Biochemist: The target is a bacterial VWFA domain-containing protein: MLGAFALVSFLAAAAGGAWAADRAEVDLELILAVDVSGSIDEDEGRLQREGYLRALTDPGVIRAIQAGRRKKIAIAYVEWAGYRWQRLVADWTLVQDTATARALTEKIKASERVAGPFTSLSGIIDYSVPLFGKAYKGHRQVLDISGDGPNNRGRPVALARDQAVAKGIVINGLPIINERPNPWGRMPMQHLDLYYRNCVVGGQGSFLVVARNFIDFARAVRRKLILEIVGTTPPGRPVLAAAQPSGVPHCDAFLRPTQNYEDY

The starting nanobody, numbered sequentially, is: DVQLVESGGGLVQPGGSLRLSCAASGDTSRIGFMGWYRQAPGKQRELVATISRKGYTFYADSVKGRFTISRDNAKNTVYLQMNSLRPEDTAVYYCNAAFYDKYGPAEEYWGQGTLVTVSS

Structure prediction before any mutation:
Amino acid sequence: MLGAFALVSFLAAAAGGAWAADRAEVDLELILAVDVSGSIDEDEGRLQREGYLRALTDPGVIRAIQAGRRKKIAIAYVEWAGYRWQRLVADWTLVQDTATARALTEKIKASERVAGPFTSLSGIIDYSVPLFGKAYKGHRQVLDISGDGPNNRGRPVALARDQAVAKGIVINGLPIINERPNPWGRMPMQHLDLYYRNCVVGGQGSFLVVARNFIDFARAVRRKLILEIVGTTPPGRPVLAAAQPSGVPHCDAFLRPTQNYEDY
Amino acid sequence: DVQLVESGGGLVQPGGSLRLSCAASGDTSRIGFMGWYRQAPGKQRELVATISRKGYTFYADSVKGRFTISRDNAKNTVYLQMNSLRPEDTAVYYCNAAFYDKYGPAEEYWGQGTLVTVSS
């Protein structure tokens, strides 16, 4: 009549709350931060979301999860655009097999993809940092940012990156190379992969995977997920082997020069 | 150029309602999103709601369930229906029009602002 309740009482003796001491341990806390800015058209947005849905249930991804010490990870899925424009589409979900992966994909499918204005890489970094370490206790904490444009709203991205890395969060990137002009003829940023490497990616063992276009997106997402999950096969030397220069001017080239970066 | 003209602000008691309007004119073909921001005295301007040209909406957490953004494409007008107003909703409300362009500096236009005061 009382045996099951004794464990809760002992764990509640921890300061601040019992569930903080009882959080399930996982090999990885992974936030998938997915750019939904308005220059991504409907066909590209469909390919983007379908790429994530297929990758999350991919047998190779499932095998990678099950090869870990704890055989489980936690995933949250966030769609983002401008400053303060973030949608937590799927809150932290335990993934350990095909059934739990499908449950996550059903959460994502239940929410309509909604595009937003502008692109705030600093915004999604700042939004994501406090999400880690609440629902689960991960051996590693990874923010995975996919997008097709530079930071053009909010505070300097390299500063946000460095502050997140200082808290032990690794930031990986999936720059999507889009060589199509937007509907008004403006060409995409040249060398978005170098921008991500210099301004967005950070932390020990961080890396990026380039999607050559939105048709290539599913391949890139699957590869990136497997590499993140196994955690023992980084693509060569860590991207951050050299010190990250602070205040790199090209990281901020697309912010408005006349306003407080936090006005929006 | 795009011009945005707001209207509908005023004084209202807590629990009351107001409807803000924003009419867009000029070269509106590039507008991808319209929205409302607000700035309370001594605070920074914050996002309230956005609506895309296709009608997709986004709301700040502080206003979800109380505010509704909508648009009338025939009039190039966006509305903010504000229900269950609270004193902390007191602010100057600004209409914003954002262009479809993430490949360069953010391009946007602002209205003049309309004051909403929620006071007993």

Structural biologist: All structures and binding effects here are model predictions, and experiments might show something different.

Biochemist: What happens when the nanobody's alanine 106, in CDR3, goes to glutamine?

Structural biologist: Predicted binding is about the same, so alanine stays. Both residues lie against the target's Phe118, while the backbone hydrogen bond moves from the target's Arg256 to Arg153. The longer side chain seems to add little.

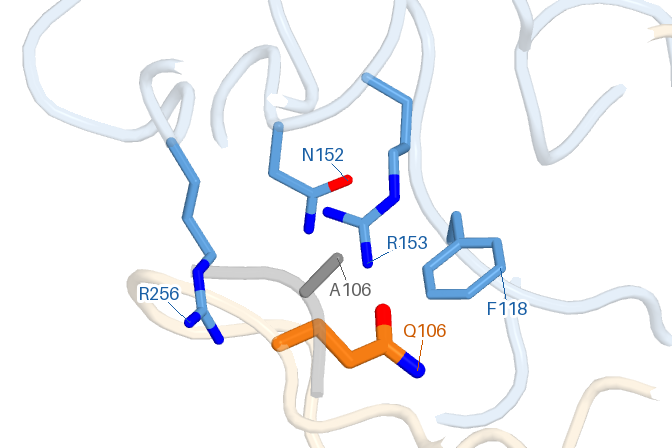
Binder alanine 106 (gray) to glutamine (orange), with target Phe118, Asn152, Arg153 and Arg256 (blue). The close-ups each come from a single predicted structure, whose polar contacts are dashed; a bond that most other predictions lack is treated as absent in the text.

Biochemist: And phenylalanine 33 to leucine, in CDR1?

Structural biologist: This candidate is predicted to bind far more weakly, and is dropped. Phe33 rests on the target's Gly38, Ala115, Gly116 and Pro117, a surface that plausibly suits a flat ring. Leucine yields no reliable placement of the nanobody, so its contacts are unknown.

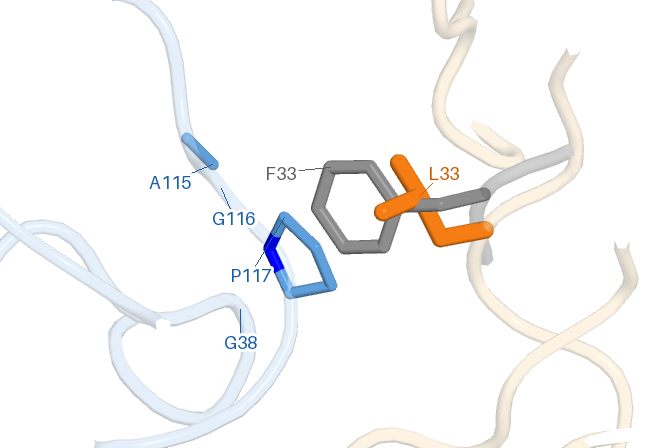
Phenylalanine 33 to leucine, with target Gly38, Ala115, Gly116 and Pro117.

Biochemist: What about phenylalanine 58 to isoleucine, in CDR2?

Structural biologist: Predicted binding is much weaker, and the docking becomes uncertain. Phe58, which stays, lies against Trp85 and Arg87 on a target strand. Tryptophan and arginine both pair well with aromatic rings, something a branched aliphatic chain may fail to replace.

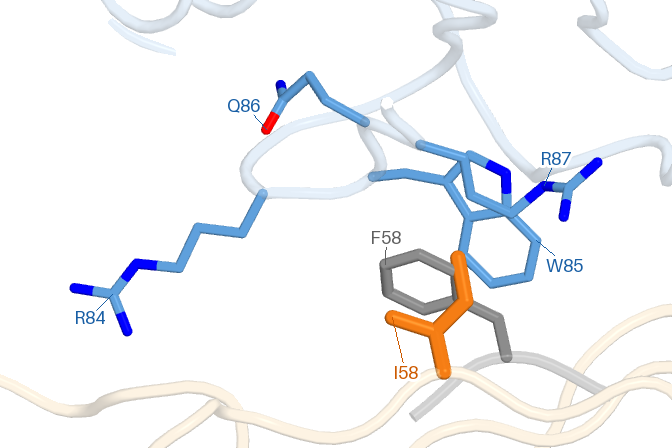
Phenylalanine 58 to isoleucine, with target Arg84, Trp85, Gln86 and Arg87.

Biochemist: Back in CDR3, how does glutamate 108 to methionine fare?

Structural biologist: It is predicted to bind much more weakly, so we keep the running best. Glu108 touches the target's Phe118 and forms salt bridges with its Arg153 and Arg256. Methionine gives no trustworthy complex, probably because a neutral chain cannot balance those positive charges.

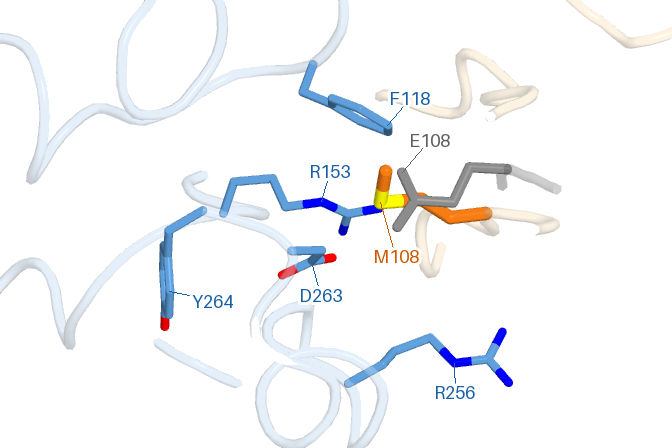
Glutamate 108 to methionine, with target Phe118, Arg153, Arg256, Asp263 and Tyr264.

Biochemist: Suppose phenylalanine 33 goes to tyrosine.

Structural biologist: Predicted binding is far weaker, with no dependable binding arrangement, and Phe33 remains. With leucine also disfavored, the target patch around Gly116 and Pro117 seems to want a flat ring without a hydroxyl, which needs extra room and a polar partner.

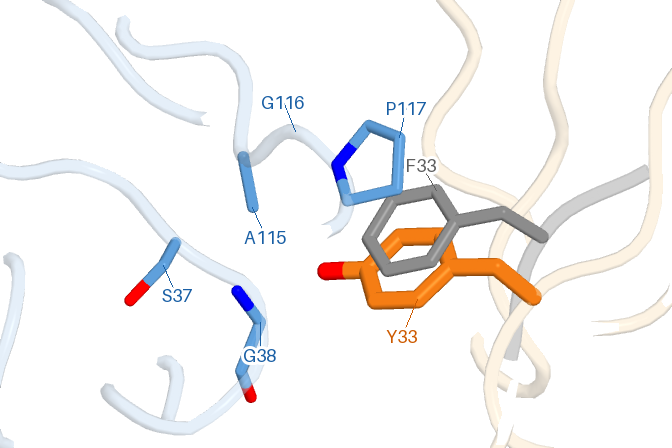
Phenylalanine 33 to tyrosine, with target Ser37, Gly38, Ala115, Gly116 and Pro117.

Biochemist: What does tyrosine 100 to arginine do in CDR3?

Structural biologist: It leaves predicted binding essentially unchanged, and isn't kept. Tyrosine touches the target's Gly38 and Trp184, whereas arginine retains only Trp184. The nanobody's Lys54 also stops packing against target Glu42. Arginine can lie along a tryptophan ring, which may explain the tolerance.

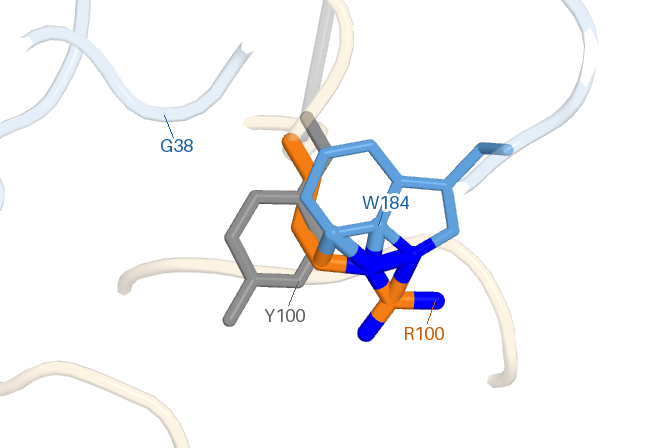
Tyrosine 100 to arginine, with target Gly38 and Trp184.

Biochemist: And glutamate 108 to aspartate?

Structural biologist: This candidate is predicted to bind more tightly and becomes the running best. Aspartate keeps the target's Phe118 and the Arg153 salt bridge, but loses Arg256. Elsewhere, the nanobody's Lys102 hydrogen-bonds to the backbone of target Ser39, and its Ala106 backbone to Arg153, while its Glu107 loses a salt bridge to Arg186. Perhaps the shorter acid seats the loop better while preserving the charge methionine lacks.

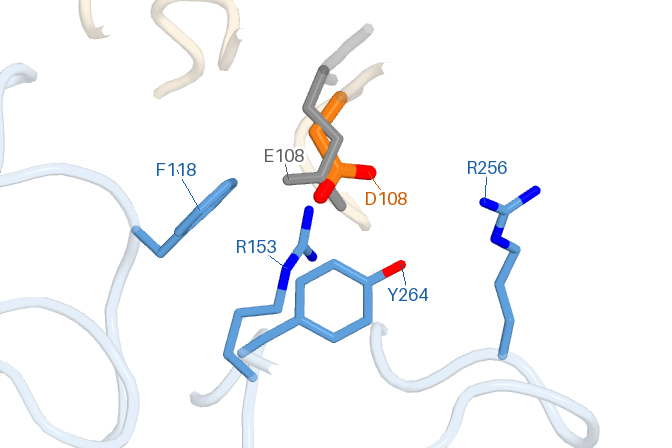
Glutamate 108 to aspartate, with target Phe118, Arg153, Arg256 and Tyr264.

Biochemist: On that background, what about phenylalanine 58 to valine?

Structural biologist: Much weaker binding is predicted, so the swap is discarded. Phe58 now spans the target's Trp85, Gln86 and Arg87. Valine, like isoleucine, leaves the nanobody's position unresolved, and is presumably too small to cover that stretch.

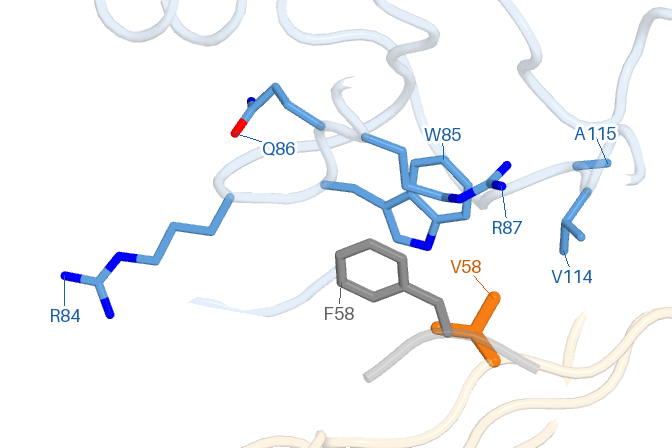
Phenylalanine 58 to valine, with target Arg84, Trp85, Gln86, Arg87, Val114 and Ala115.

Biochemist: And phenylalanine 58 to tyrosine?

Structural biologist: That too is predicted to bind far more weakly, without a reliable complex, so Phe58 stays. Aromatic character alone is apparently insufficient against the target's Trp85 to Arg87 stretch. The hydroxyl might crowd the site or be buried unpaired, though no contacts show this.

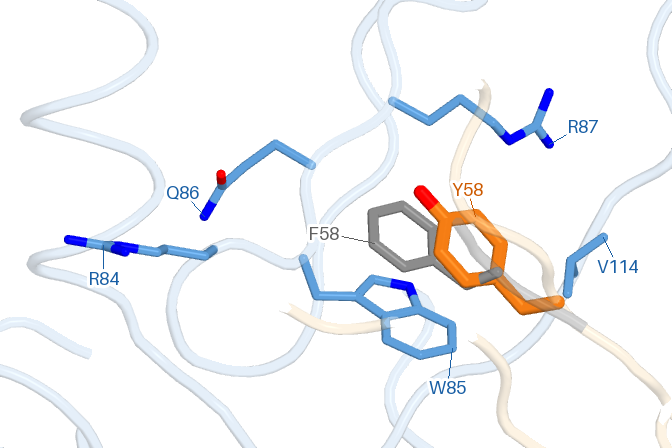
Phenylalanine 58 to tyrosine, with target Arg84, Trp85, Gln86, Arg87 and Val114.

Biochemist: What comes of tyrosine 103 to glycine, in CDR3?

Structural biologist: Predicted binding is stronger, making this the running best. Tyrosine lies against the target's Met187, Pro188 and Met189; glycine only grazes Pro150, Pro188, Met189 and Phe254. Meanwhile, the nanobody's Lys102 gains contact with target Pro181, and its Arg45 with Tyr264. Shedding the bulky ring may let the loop settle more favorably.

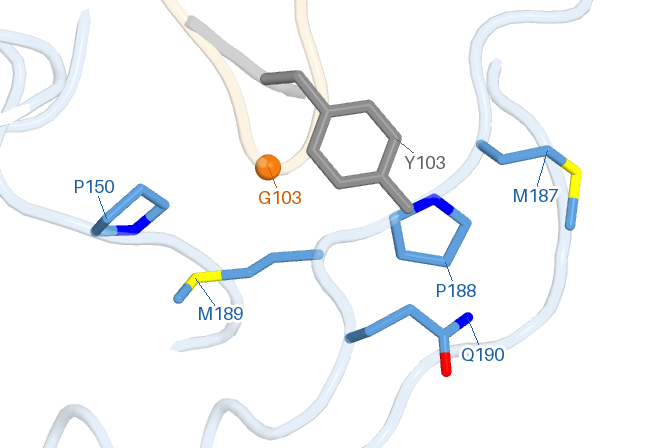
Tyrosine 103 to glycine, with target Pro150, Met187, Pro188, Met189 and Gln190.

Biochemist: How about threonine 50 to arginine, in CDR2?

Structural biologist: The candidate is predicted to bind much more weakly and is set aside. Thr50 hydrogen-bonds to the target's Trp85 and sits against Pro117. Arginine gives no credible docking, plausibly because a long, charged chain cannot fit where a compact polar one does.

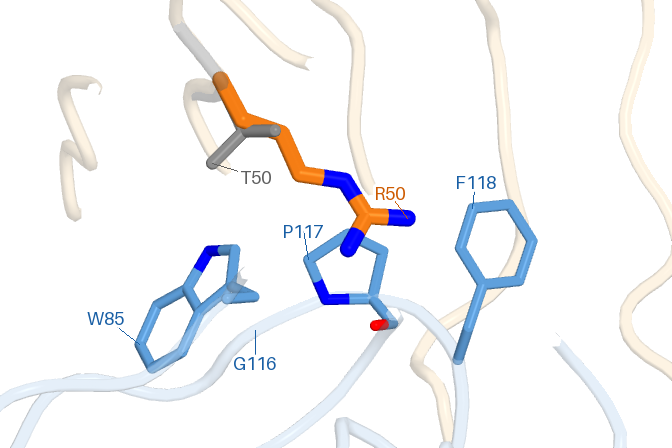
Threonine 50 to arginine, overlaid on the earlier design's pose, with target Trp85, Gly116, Pro117 and Phe118.

Biochemist: In the same loop, what about tyrosine 56 to arginine?

Structural biologist: Predicted binding holds roughly steady, and the running best stands. Tyrosine touches the target's Glu112 and Val114. Arginine keeps Glu112 and forms a salt bridge with it, but loses Val114. An exposed ion pair competes with water, so it may add little.

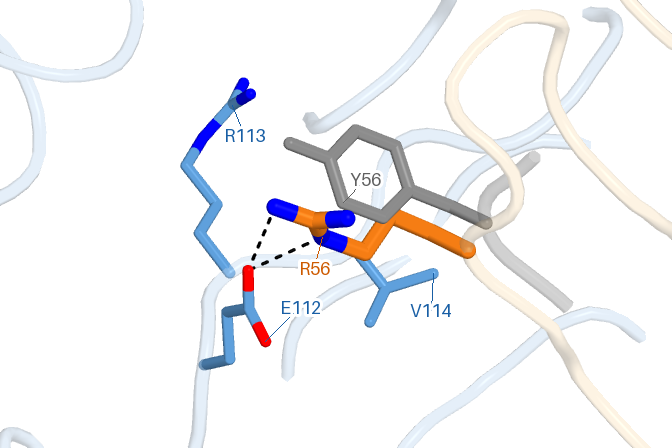
Tyrosine 56 to arginine, with target Glu112, Arg113 and Val114.

Biochemist: And tyrosine 56 to glycine?

Structural biologist: It is predicted to bind more tightly, and takes over as the running best. Glycine gives up the target's Glu112 and merely brushes Val114, and the nanobody's Arg45 loses its Tyr264 contact. These losses don't explain the gain. Possibly glycine permits a backbone shape that tyrosine and arginine both resist.

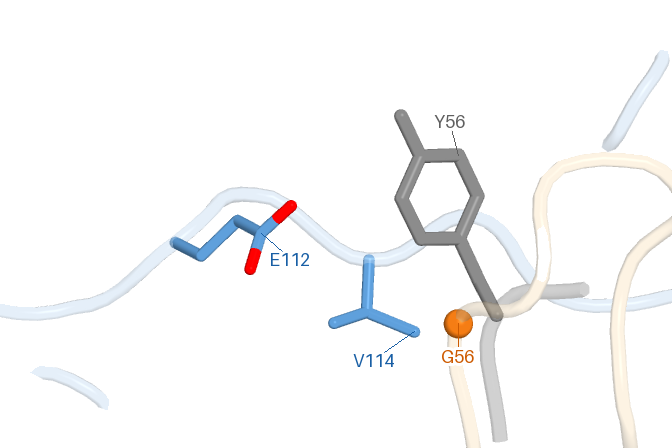
Tyrosine 56 to glycine, with target Glu112 and Val114.

Biochemist: What if glycine 103 goes to alanine?

Structural biologist: Predicted binding is much the same, so glycine remains. Where glycine skims the target's Pro150 and Met189, alanine packs against Pro188 and Met189, but the nanobody's Lys102 loses a hydrogen bond to the backbone of target Arg180. Given tyrosine's result, smallness seems to matter more here than glycine specifically.

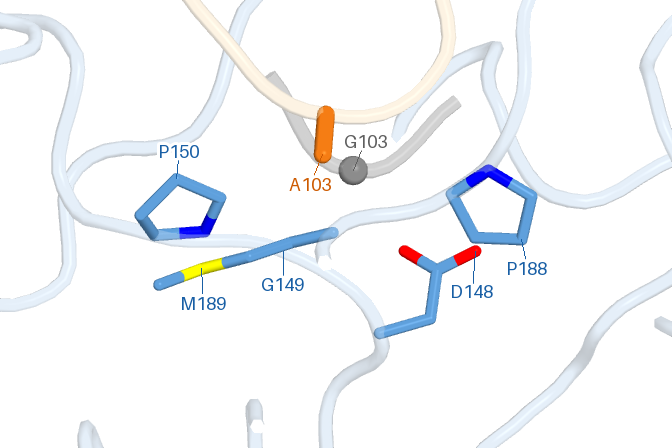
Glycine 103 to alanine, with target Asp148, Gly149, Pro150, Pro188 and Met189.

Biochemist: And alanine 106 to threonine?

Structural biologist: There is no clear change in predicted binding, and alanine stays. Threonine preserves the contact with target Phe118 and the backbone hydrogen bond to Arg153, and adds a hydrogen bond to Asn152. As with glutamine, a polar side chain brings no evident benefit, perhaps because it must shed water to pair up.

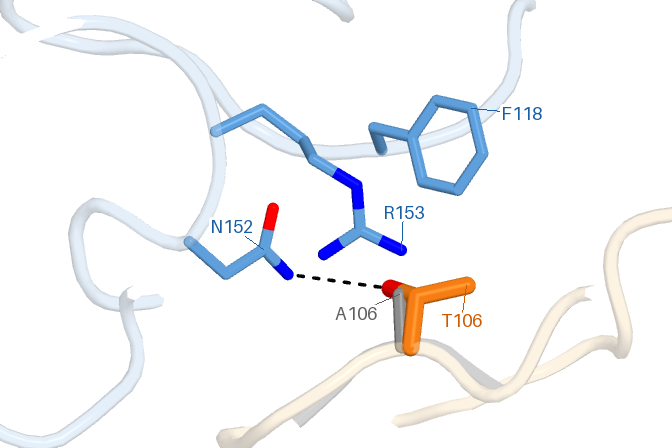
Alanine 106 to threonine, with target Phe118, Asn152 and Arg153.

Biochemist: Which design comes out best overall?

Structural biologist: The one combining glutamate 108 to aspartate, tyrosine 103 to glycine and tyrosine 56 to glycine. It is predicted to bind far more tightly than the starting nanobody, with a confidently modelled interface.

Its sequence is: DVQLVESGGGLVQPGGSLRLSCAASGDTSRIGFMGWYRQAPGKQRELVATISRKGGTFYADSVKGRFTISRDNAKNTVYLQMNSLRPEDTAVYYCNAAFYDKGGPAEDYWGQGTLVTVSS

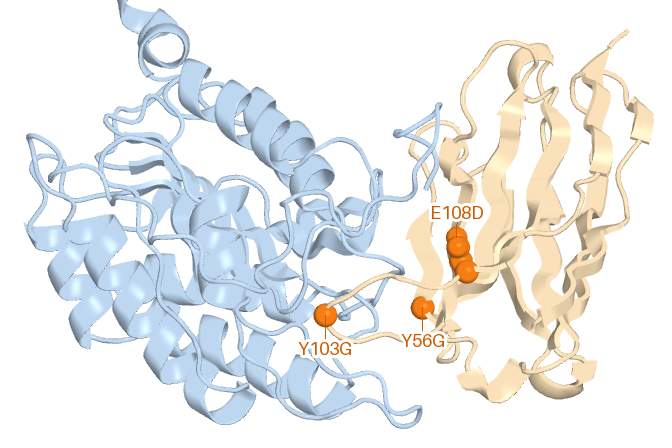
The final complex, with the target pale blue, the binder pale orange and the changed side chains as orange spheres.

Biochemist: So what does this target want from a binder?

Structural biologist: The predictions favor phenylalanine at binder position 33, over the target's Gly38 and Ala115 to Pro117, and at 58, against Trp85 and Arg87. They favor compact, polar threonine at 50 beside Trp85, and an acid at 108, preferably aspartate, which in the final model touches Phe118 and again pairs with both Arg153 and Arg256. The binder's Lys54 and Lys102 meet target Glu42 and Glu44, though neither lysine is tested by a swap.

Glycine is favored at binder position 56, and glycine or alanine at 103, while 100 and 106 tolerate the alternatives tried. The predictions argue against aliphatic residues or tyrosine at 33 and 58, arginine at 50, removing the charge at 108, and bulky side chains at 56 and 103, even when those touch more of the target.